Replacements in an antibody Fv against YgeO

An aspartate sits where a loop runs into a helix on YgeO, a putative uncharacterized protein from Escherichia coli, placing a negative charge between a proline and a phenylalanine. YgeO is the target here, and the binder is an antibody Fv. All structures and outcomes come from computation, and none from experiment.

Target sequence: MSGNIGANPINNWNLLPLICLLSGCHFYRERFAERGFFYKVPDVLRDYLSAIPLEINEKARYKPGIANYHNIITCGFSTLLPYIRQQPLAMQQRFNLLFPDFVDHIQSPLPLASTLLERITFYAKKNRDELDKISCKWCCD

Starting design: VH: EVQLVQSGAEVKKPGSSVKVSCKASGYSFEFNIIHWVRQAPGQGLEWIGEIFTFNDNAKYNQKFKDRATLTVDKSTSTAYMELSSLRSEDTAVYYCARTVPGPFGKLKEVWGQGTLVTVSS VL: DIQMTQSPSSVSASVGDRVTITCKASQSIVGRFAWYQQKPGKSPKLLIYKVGSLQSGVPSRFSDSGSGTDFTLTISSLQPEDFATYFCQQRSSSSVTFGGGTKVEIK

Predicted starting complex, target first:
């Protein structure tokens, strides 16, 4: 029996946009050290990235582009696609409504380990208010 | 601010092709959904298709799938709609429209001025 | 394909009147829904994206409601600048469909 009910995205619907953001930031960490996107990485993201290092096999699967909101969300949504596609059709159809409309064009999954998803979910829950502010600011930049 | 400027009006013969351009100016072209919509004289709006400029993913109205081709040229911030095997019923104003996500779940959407394509013998 | 049926096709109303436009989908909408305004000789303008979410700069006299197959747009107090044709639109993962339009004429 391989029911991952605690890691199932449906159990954390209100956090899915933040889980998406953090998943994308996971792959974009090296781009934050470069000029252009942020003058200074917010402390909550620095702590997150320090706690969850990018593994060699993950780095091989994805080559980050320019660090910006759209690229980070595109990457993060791609990591959620395998979990979205395991849900009943009605739930799959509603998942895209939680995200910006450009995600309707994202088709290529980027697998993320369920244990990593659990850690990201925990971090999003503990830091929700600060992460919401970052997400809003980056969307408007 | 973003503006979309479309190519000028065209007169075409049946059986030929037309390629309408839609040039974006402003801050960013990379993360746009570009829609193409047409409106025959005195008629409603008909969606032709859309293309996401990030990955060139295009979707088409099934009615146009075999005749329409949507492309983008990122170096010039220009989207193109090509329609082949033209018929008189393809006479219409063709619009491009750009959408990006805005804050708080809203969209930012800008429309081109329209391009009249007249198909006549 | 989801077909969108708008009614009425046209309406004549006076300044200050309440105008209601309906849009019925051939099947339940699971996707993004929108209302557009088009003035003669102009490109369409997005008024509402997702039910209840007015776009920036759209006057508060515009509102909408609905779910499933039945959607409405309401202009609570018609103004002279509201003379236009109005279209509903649904966006799914595979298609975009507009309603046939409703022409609002000011007496």
């Amino acid at each position: 029996m391989s029911g991952n009910i605690g890691a199932n995205p449906i159990n954390n619907w209100n956090l899915l946009p933040l889980i998406c953001l953090l998943s994308g930031c996971h792959f974009y960490r090296e781009r934050f050290a470069e000029r252009g996107f942020f003058y200074k990485v917010p402390d909550v993201l620095r702590d997150y990235l320090s706690a969850i290092p990018l593994e060699i096999n993950e780095k091989a699967r994805y080559k980050p582009g320019i660090a910006n909101y759209h690229n980070i969300i595109t990457c993060g949504f791609s990591t959620l696609l395998p979990y979205i596609r395991q849900q009943p059709l009605a739930m799959q159809q509603r998942f895209n409504l939680l995200f910006p409309d450009f995600v309707d064009h994202i088709q290529s999954p980027l697998p993320l380990a369920s244990t990593l998803l659990e850690r990201i979910t925990f971090y999003a829950k503990k830091n929700r208010d600060e992460l919401d502010k970052i997400s809003c600011k980056w969307c408007c930049d | 601010e973003v503006q979309l400027v479309q190519s000028g009006a065209e007169v075409k013969k049946p059986g030929s092709s037309v390629k309408v351009s839609c040039k974006a100016s402003g801050y960013s072209f990379e993360f746009n959904i570009i829609h193409w919509v047409r409106q025959a004289p005195g008629q409603g709006l008909e969606w032709i298709g859309e293309i996401f400029t990030f990955n060139d993913n295009a979707k088409y109205n099934q009615k146009f799938k075999d005749r329409a081709t949507l492309t983008v040229d990122k170096s010039t911030s220009t989207a193109y709609m090509e329609l082949s095997s033209l018929r008189s019923e393809d006479t219409a104003v063709y619009y491009c429209a750009r959408t990006v996500p805005g804050p708080f779940g809203k969209l930012k959407e800008v429309w081109g001025q329209g391009t009249l394509v007249t198909v006549s013998s | 394909d989801i077909q969108m049926t708008q009614s009425p096709s046209s309406v004549s109303a006076s300044v200050g009147d309440r105008v209601t436009i309906t849009c019925k989908a051939s099947q339940s909408i699971v996707g993004r829904f929108a209302w557009y305004q088009q003035k003669p000789g102009k490109s369409p303008k997005l008024l509402i994206y997702k039910v209840g979410s007015l776009q920036s700069g759209v006057p508060s006299r515009f509102s909408d409601s609905g779910s499933g197959t039945d959607f409405t747009l309401t202009i609570s107090s018609l103004q002279p600048e509201d003379f236009a044709t109005y279209f509903c639109q649904q966006r799914s993962s595979s298609s975009v469909t507009f309603g046939g339009g409703t022409k609002v004429e000011i007496k």

Binder residues are marked HC (heavy chain) or LC (light chain), and numbering runs sequentially along each chain rather than by an antibody scheme. Each trial modifies the reference, the best design so far. At first this is the starting design, which cannot be placed reliably on the target.

Trial 1 replaces N with D at HC position 57 in CDR-H2 and P with F at HC position 103 in CDR-H3. Neither old residue has dependable contacts. The variant's predicted affinity is lower than that of the reference. Its placement is also uncertain, so contacts offer no explanation.

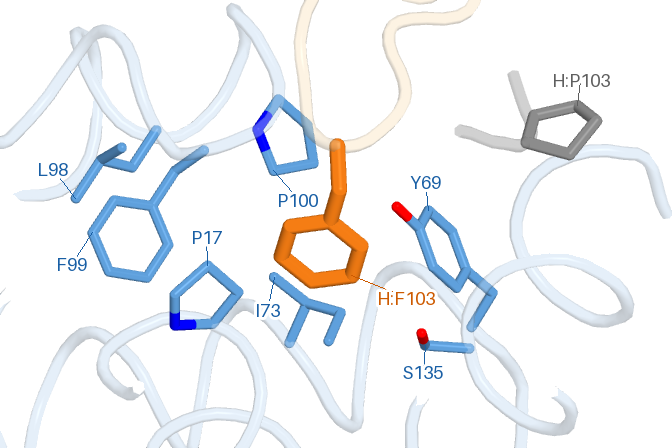
P to F at HC position 103, old binder laid onto the new pose, with the old side chain gray, the new one orange, and target residues including Y69, F99 and P100 blue. Throughout, dashed lines are the polar contacts of just the one model drawn; some don't hold up in repeat predictions, and the text doesn't count them.

Trial 2 makes three HC replacements, still without known contacts: I to R at position 33 in CDR-H1, and E to Q at position 50 and F to I at position 54 in CDR-H2. This binder is a weaker predicted hit than the reference. No clear pose emerges to show why.

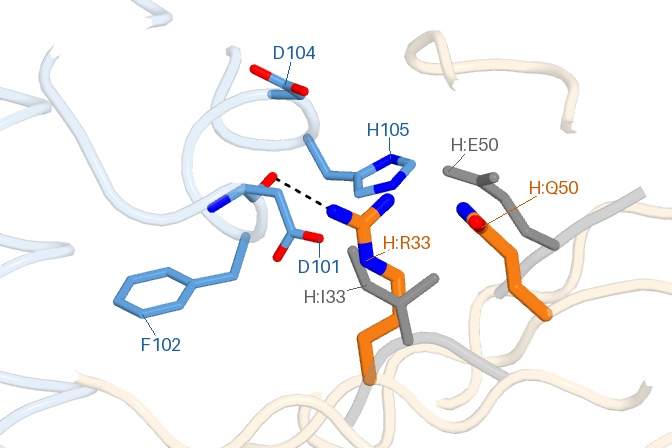
I to R at HC position 33 and E to Q at HC position 50, with target D101, F102, D104 and H105.

Trial 3, again on the unplaced start, combines P to F at HC position 103, R to K at LC position 32 in CDR-L1 and S to T at LC position 92 in CDR-L3. With these, the binder is modelled to grip better, and it becomes the reference. A credible pose appears. HC F103 lies against target P17, Y69, I73, F99 and P100, a largely hydrophobic patch suited to a ring. LC K32 forms a salt bridge with target D101, hydrogen bonds to the backbone of target N96 and F99, and rests on target L97. LC T92 only grazes target D104. No single replacement can be credited.

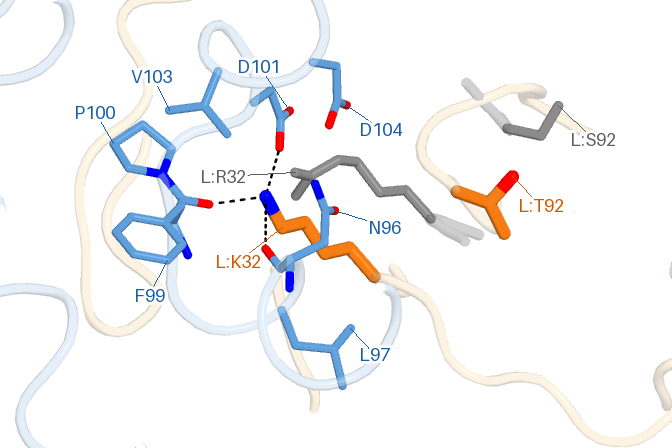
R to K at LC position 32 and S to T at LC position 92, with target N96, F99, D101 and D104.

Trial 4 pairs N to D at HC position 57 with K to R at LC position 32. The asparagine leans on and hydrogen bonds to target H105, while the lysine holds target D101 and nearby backbone. Against the reference, the pair is predicted to leave a far poorer binder. The pose becomes unreliable, and either replacement could be responsible.

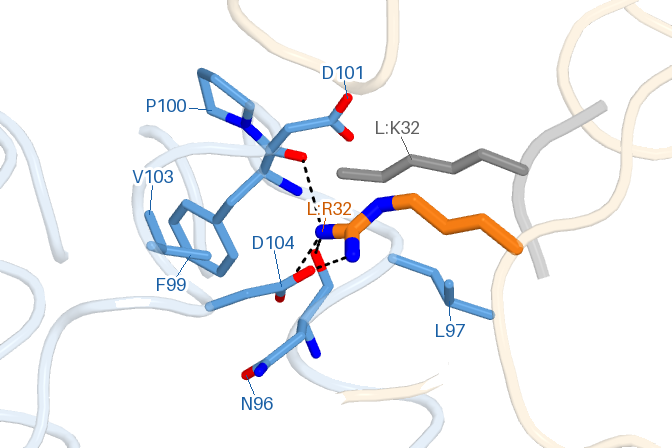
K to R at LC position 32, with target N96, F99, D101 and D104.

Trial 5 tries N to D at HC position 57 alone, putting a charge where the amide meets target H105. Computed affinity is lower than that of the reference. The pose is again lost, so aspartate seems unhelpful in this background. The larger drop in trial 4 suggests that LC R32 adds its own cost.

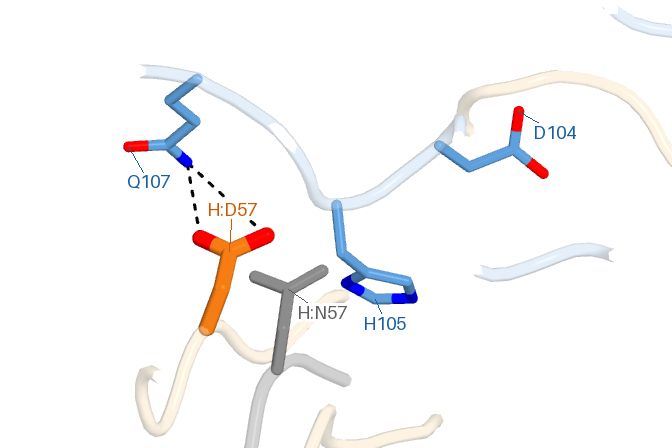
N to D at HC position 57, with target D104, H105 and Q107.

Trial 6 joins F to K at HC position 54, where the ring brushes target N71 and T74, with K to R at LC position 32, the partner of target D101. The result is a far weaker predicted hit than the reference. No trustworthy contacts remain, though LC R32 is common to both large losses so far.

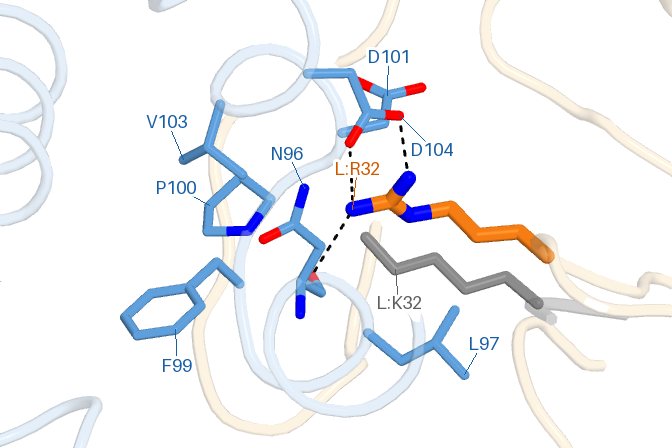
K to R at LC position 32, with target L97, P100, D101 and D104.

Trial 7 changes K to S at both HC position 59 in CDR-H2 and LC position 32. The first lysine lies along target D104 and H105, and the second pairs with target D101. With both serines, the binder is expected to grip far worse. It has no settled pose, plausibly because short neutral side chains cannot stand in for long positive ones beside these aspartates.

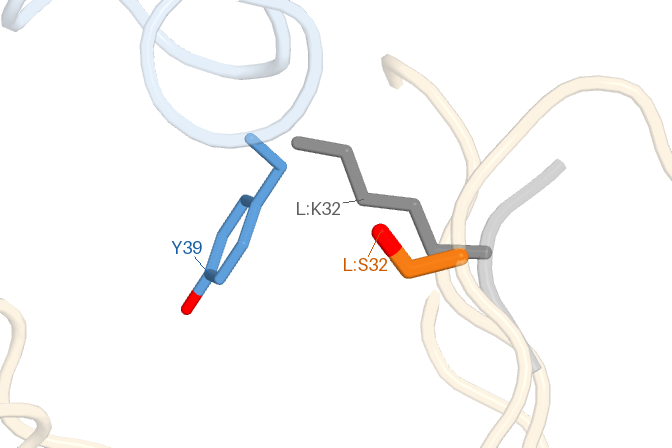
K to S at LC position 32, old binder laid onto the new pose, with target Y39.

Trial 8 makes three HC replacements: N to D at position 57, A to T at position 58, and L to K at position 107 in CDR-H3. The asparagine bonds to target H105, the alanine skims it, and the leucine has no consistent contact. Against the reference, the set is predicted to give a better binder, and all three are kept. HC K107 adds a salt bridge to target D101, and HC K59 gains a hydrogen bond to the backbone of target D104. HC D57 and T58 retain their predecessors' contacts. Since HC D57 loses on its own, its companions probably compensate, perhaps through the new salt bridge.

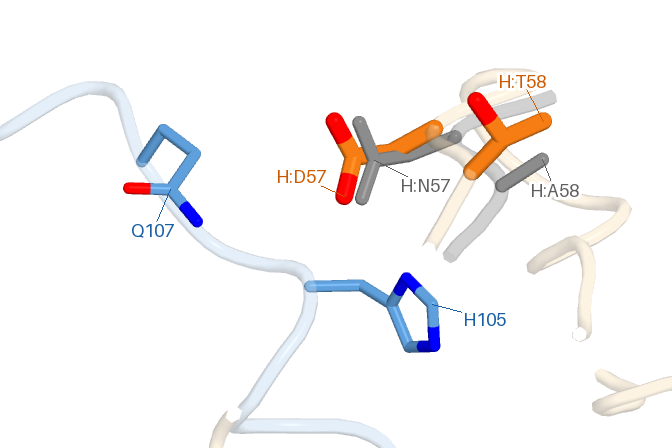
N to D at HC position 57 and A to T at HC position 58, with target H105 and Q107.

Trial 9 changes K to R at HC position 108 in CDR-H3, where the lysine just reaches target D141. Predicted affinity is about the same as that of the reference, which stays. The arginine forms a salt bridge with target D141 and HC F104 meets target C136, to no evident benefit. A peripheral charge pair may gain little over contact with water.

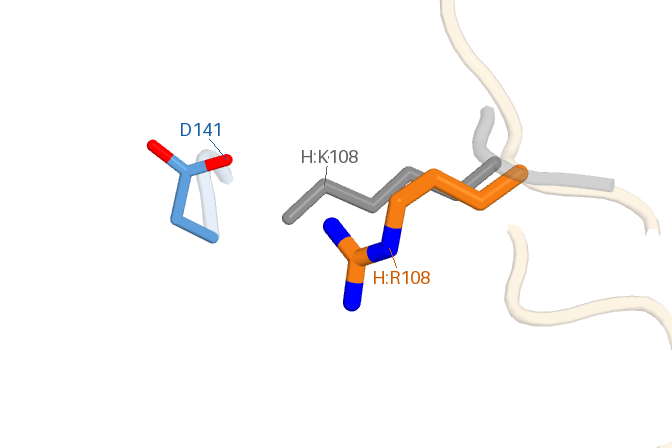
K to R at HC position 108, with target D141.

Trial 10 tests F to K at HC position 54 alone, removing the ring that brushes target N71 and T74. This binder is a stronger predicted hit and becomes the reference. The lysine merely grazes target N71, and HC F103 loses a backbone hydrogen bond to target Y69, so the contacts do not explain the gain.

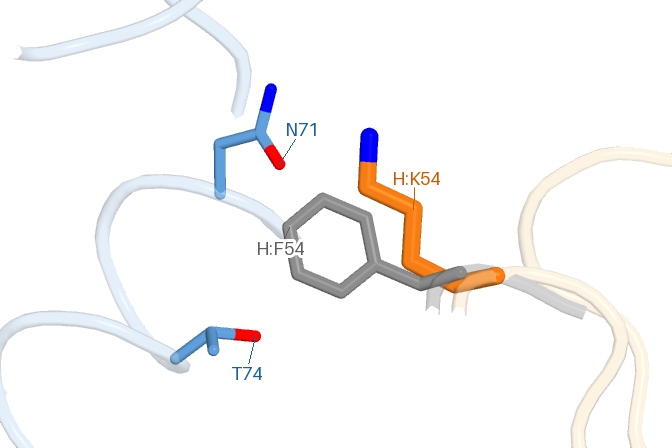
F to K at HC position 54, with target N71 and T74.

Trial 11 isolates K to R at LC position 32, where the lysine contacts target L97, the backbone of target F99 and the charge of target D101. With arginine, the binder is modelled to grip far worse. LC R32 bonds to the backbone of target N96 and F99 and still touches target L97 and D101, but its salt bridge moves to target D104. Among other shifts, HC P101 leaves target P100 and D101 for target H70. The bulkier guanidinium group probably fits poorly where lysine's compact amine pairs with target D101.

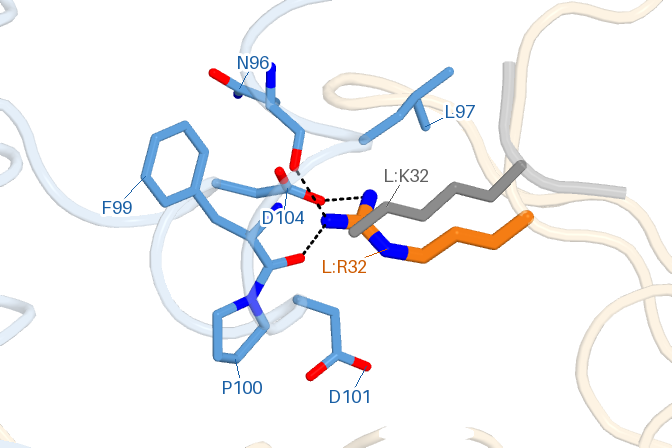
K to R at LC position 32, with target N96, L97, F99, D101 and D104.

Trial 12 changes G to N at LC position 31 in CDR-L1, which lightly touches target L97. Against the reference, this is predicted to leave binding essentially unchanged, and it is not kept. The asparagine only skims target Q93 and L97, while contacts elsewhere are both gained and lost, which suggests a marginal position.

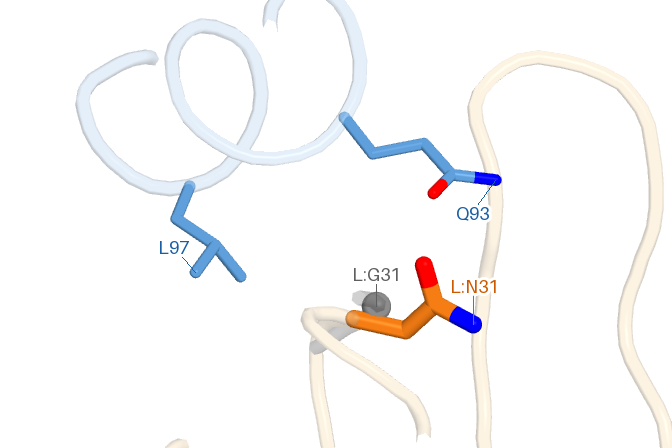
G to N at LC position 31, with target Q93 and L97.

Trial 13 combines T to R at HC position 53 in CDR-H2 with V to G at HC position 100 in CDR-H3. The threonine makes no lasting contact, and the valine grazes target H70. Computed affinity is higher than that of the reference, and both replacements carry forward. Neither new residue engages the target steadily, but HC F29, P101 and F103 now settle against target H70, as HC P101 gives up packing against target P100 and D101. The benefit seems indirect, perhaps through altered loop shape, and cannot be assigned to either replacement.

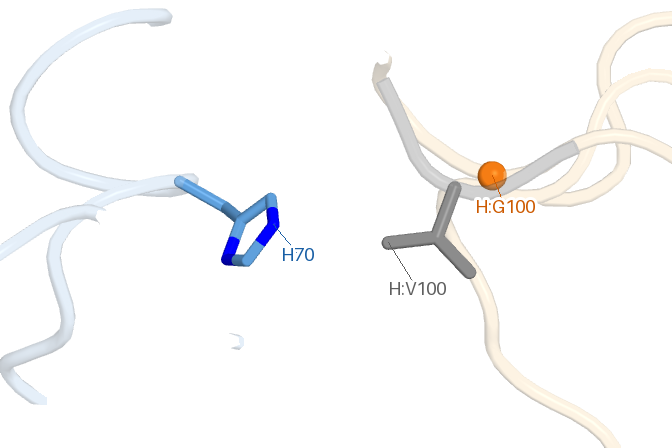
V to G at HC position 100, with target H70.

Trial 14 changes F to Y at HC position 103, whose ring sits among target Y69, H70, P100, F102 and C139. The tyrosine binder is a stronger predicted hit and becomes the reference. It keeps most of that packing and adds a hydrogen bond to target H70, while HC K54 gains one to target N71. A ring with a polar tip likely suits a hydrophobic patch edged by histidine.

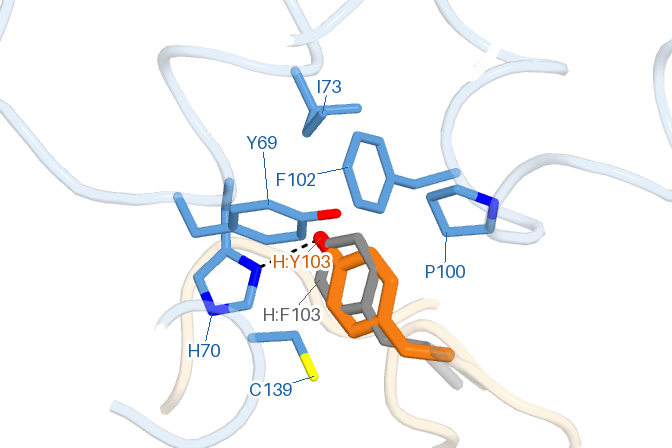
F to Y at HC position 103, with target Y69, H70, P100 and C139.

Trial 15 combines G to V at HC position 100, F to P at HC position 104 in CDR-H3 and T to S at LC position 92. The glycine has no stable contact, the phenylalanine covers target S135, C136 and C139, and the threonine brushes target Q93 and D104. With these, the binder is expected to grip worse. HC P104 reaches only target C139, while HC V100 and LC S92 touch little or nothing. Despite some new contacts, hydrogen bonds from HC Y103 to target H70 and from HC P101 to target D101 disappear. A stiffer loop lacking a ring may be the cause, though the replacements are not separated.

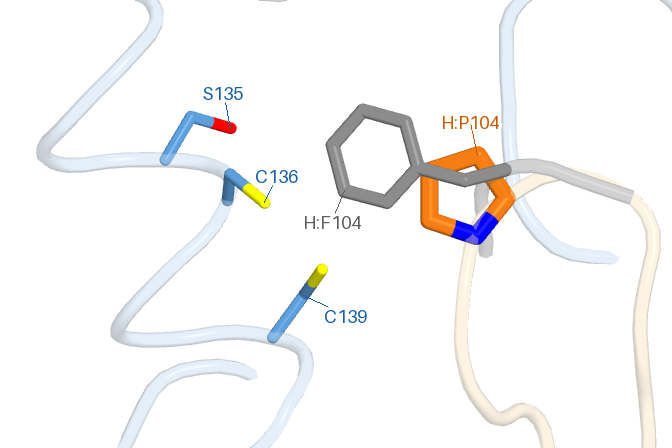
F to P at HC position 104, with target S135, C136 and C139.

Trial 16 makes K to R at LC position 32 in the present reference, where the lysine pairs with target D101 and bonds to the backbone of target N96 and F99. Against the reference, this is predicted to leave a poorer binder. The bonds to that backbone survive, but the salt bridge again switches to target D104, and HC P101 loses its backbone bond to target D101. This supports the inference that the placement of the charge matters here.

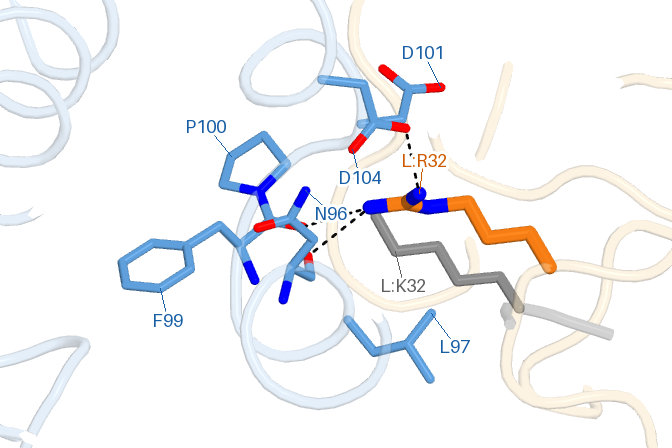
K to R at LC position 32, with target N96, F99, P100, D101 and D104.

The best design overall is that of trial 14, with a confident modelled interface and far better predicted binding than the start. It differs from the start by HC R53, K54, D57, T58, G100, Y103 and K107, and LC K32 and T92.

Final design: VH: EVQLVQSGAEVKKPGSSVKVSCKASGYSFEFNIIHWVRQAPGQGLEWIGEIFRKNDDTKYNQKFKDRATLTVDKSTSTAYMELSSLRSEDTAVYYCARTGPGYFGKKKEVWGQGTLVTVSS VL: DIQMTQSPSSVSASVGDRVTITCKASQSIVGKFAWYQQKPGKSPKLLIYKVGSLQSGVPSRFSDSGSGTDFTLTISSLQPEDFATYFCQQRTSSSVTFGGGTKVEIK

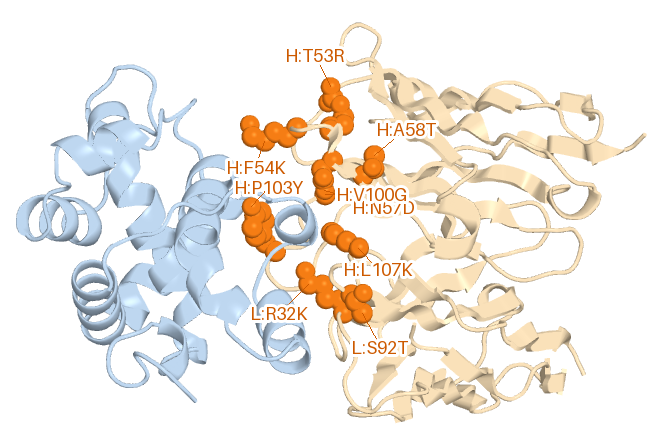
The whole final complex, target pale blue and binder pale orange, with side chains that differ from the start as orange spheres.

The predictions favor a binder that surrounds target D101 with positive charge, from LC K32, HC K107 and LC R91, the last also pairing with target D104. They favor aromatic residues in CDR-H3: tyrosine over phenylalanine at HC position 103, beside target Y69, H70 and P100, and probably a ring at HC position 104, over target C136 and C139. In the model, hydrophobic HC F31, I33 and F52 cover target F102, while polar HC E50, N55 and D57 hydrogen bond to target H105. Lysine is preferred to phenylalanine at HC position 54, and HC R53 and G100 are favored as a pair.

The predictions argue most consistently against arginine at LC position 32, conservative as it looks. They also disfavor serines at that position and HC position 59 together, HC D57 without HC T58 and K107, and the combination of HC V100, HC P104 and LC S92. Extra reach at the rim, at HC position 108 or LC position 31, brings no predicted gain.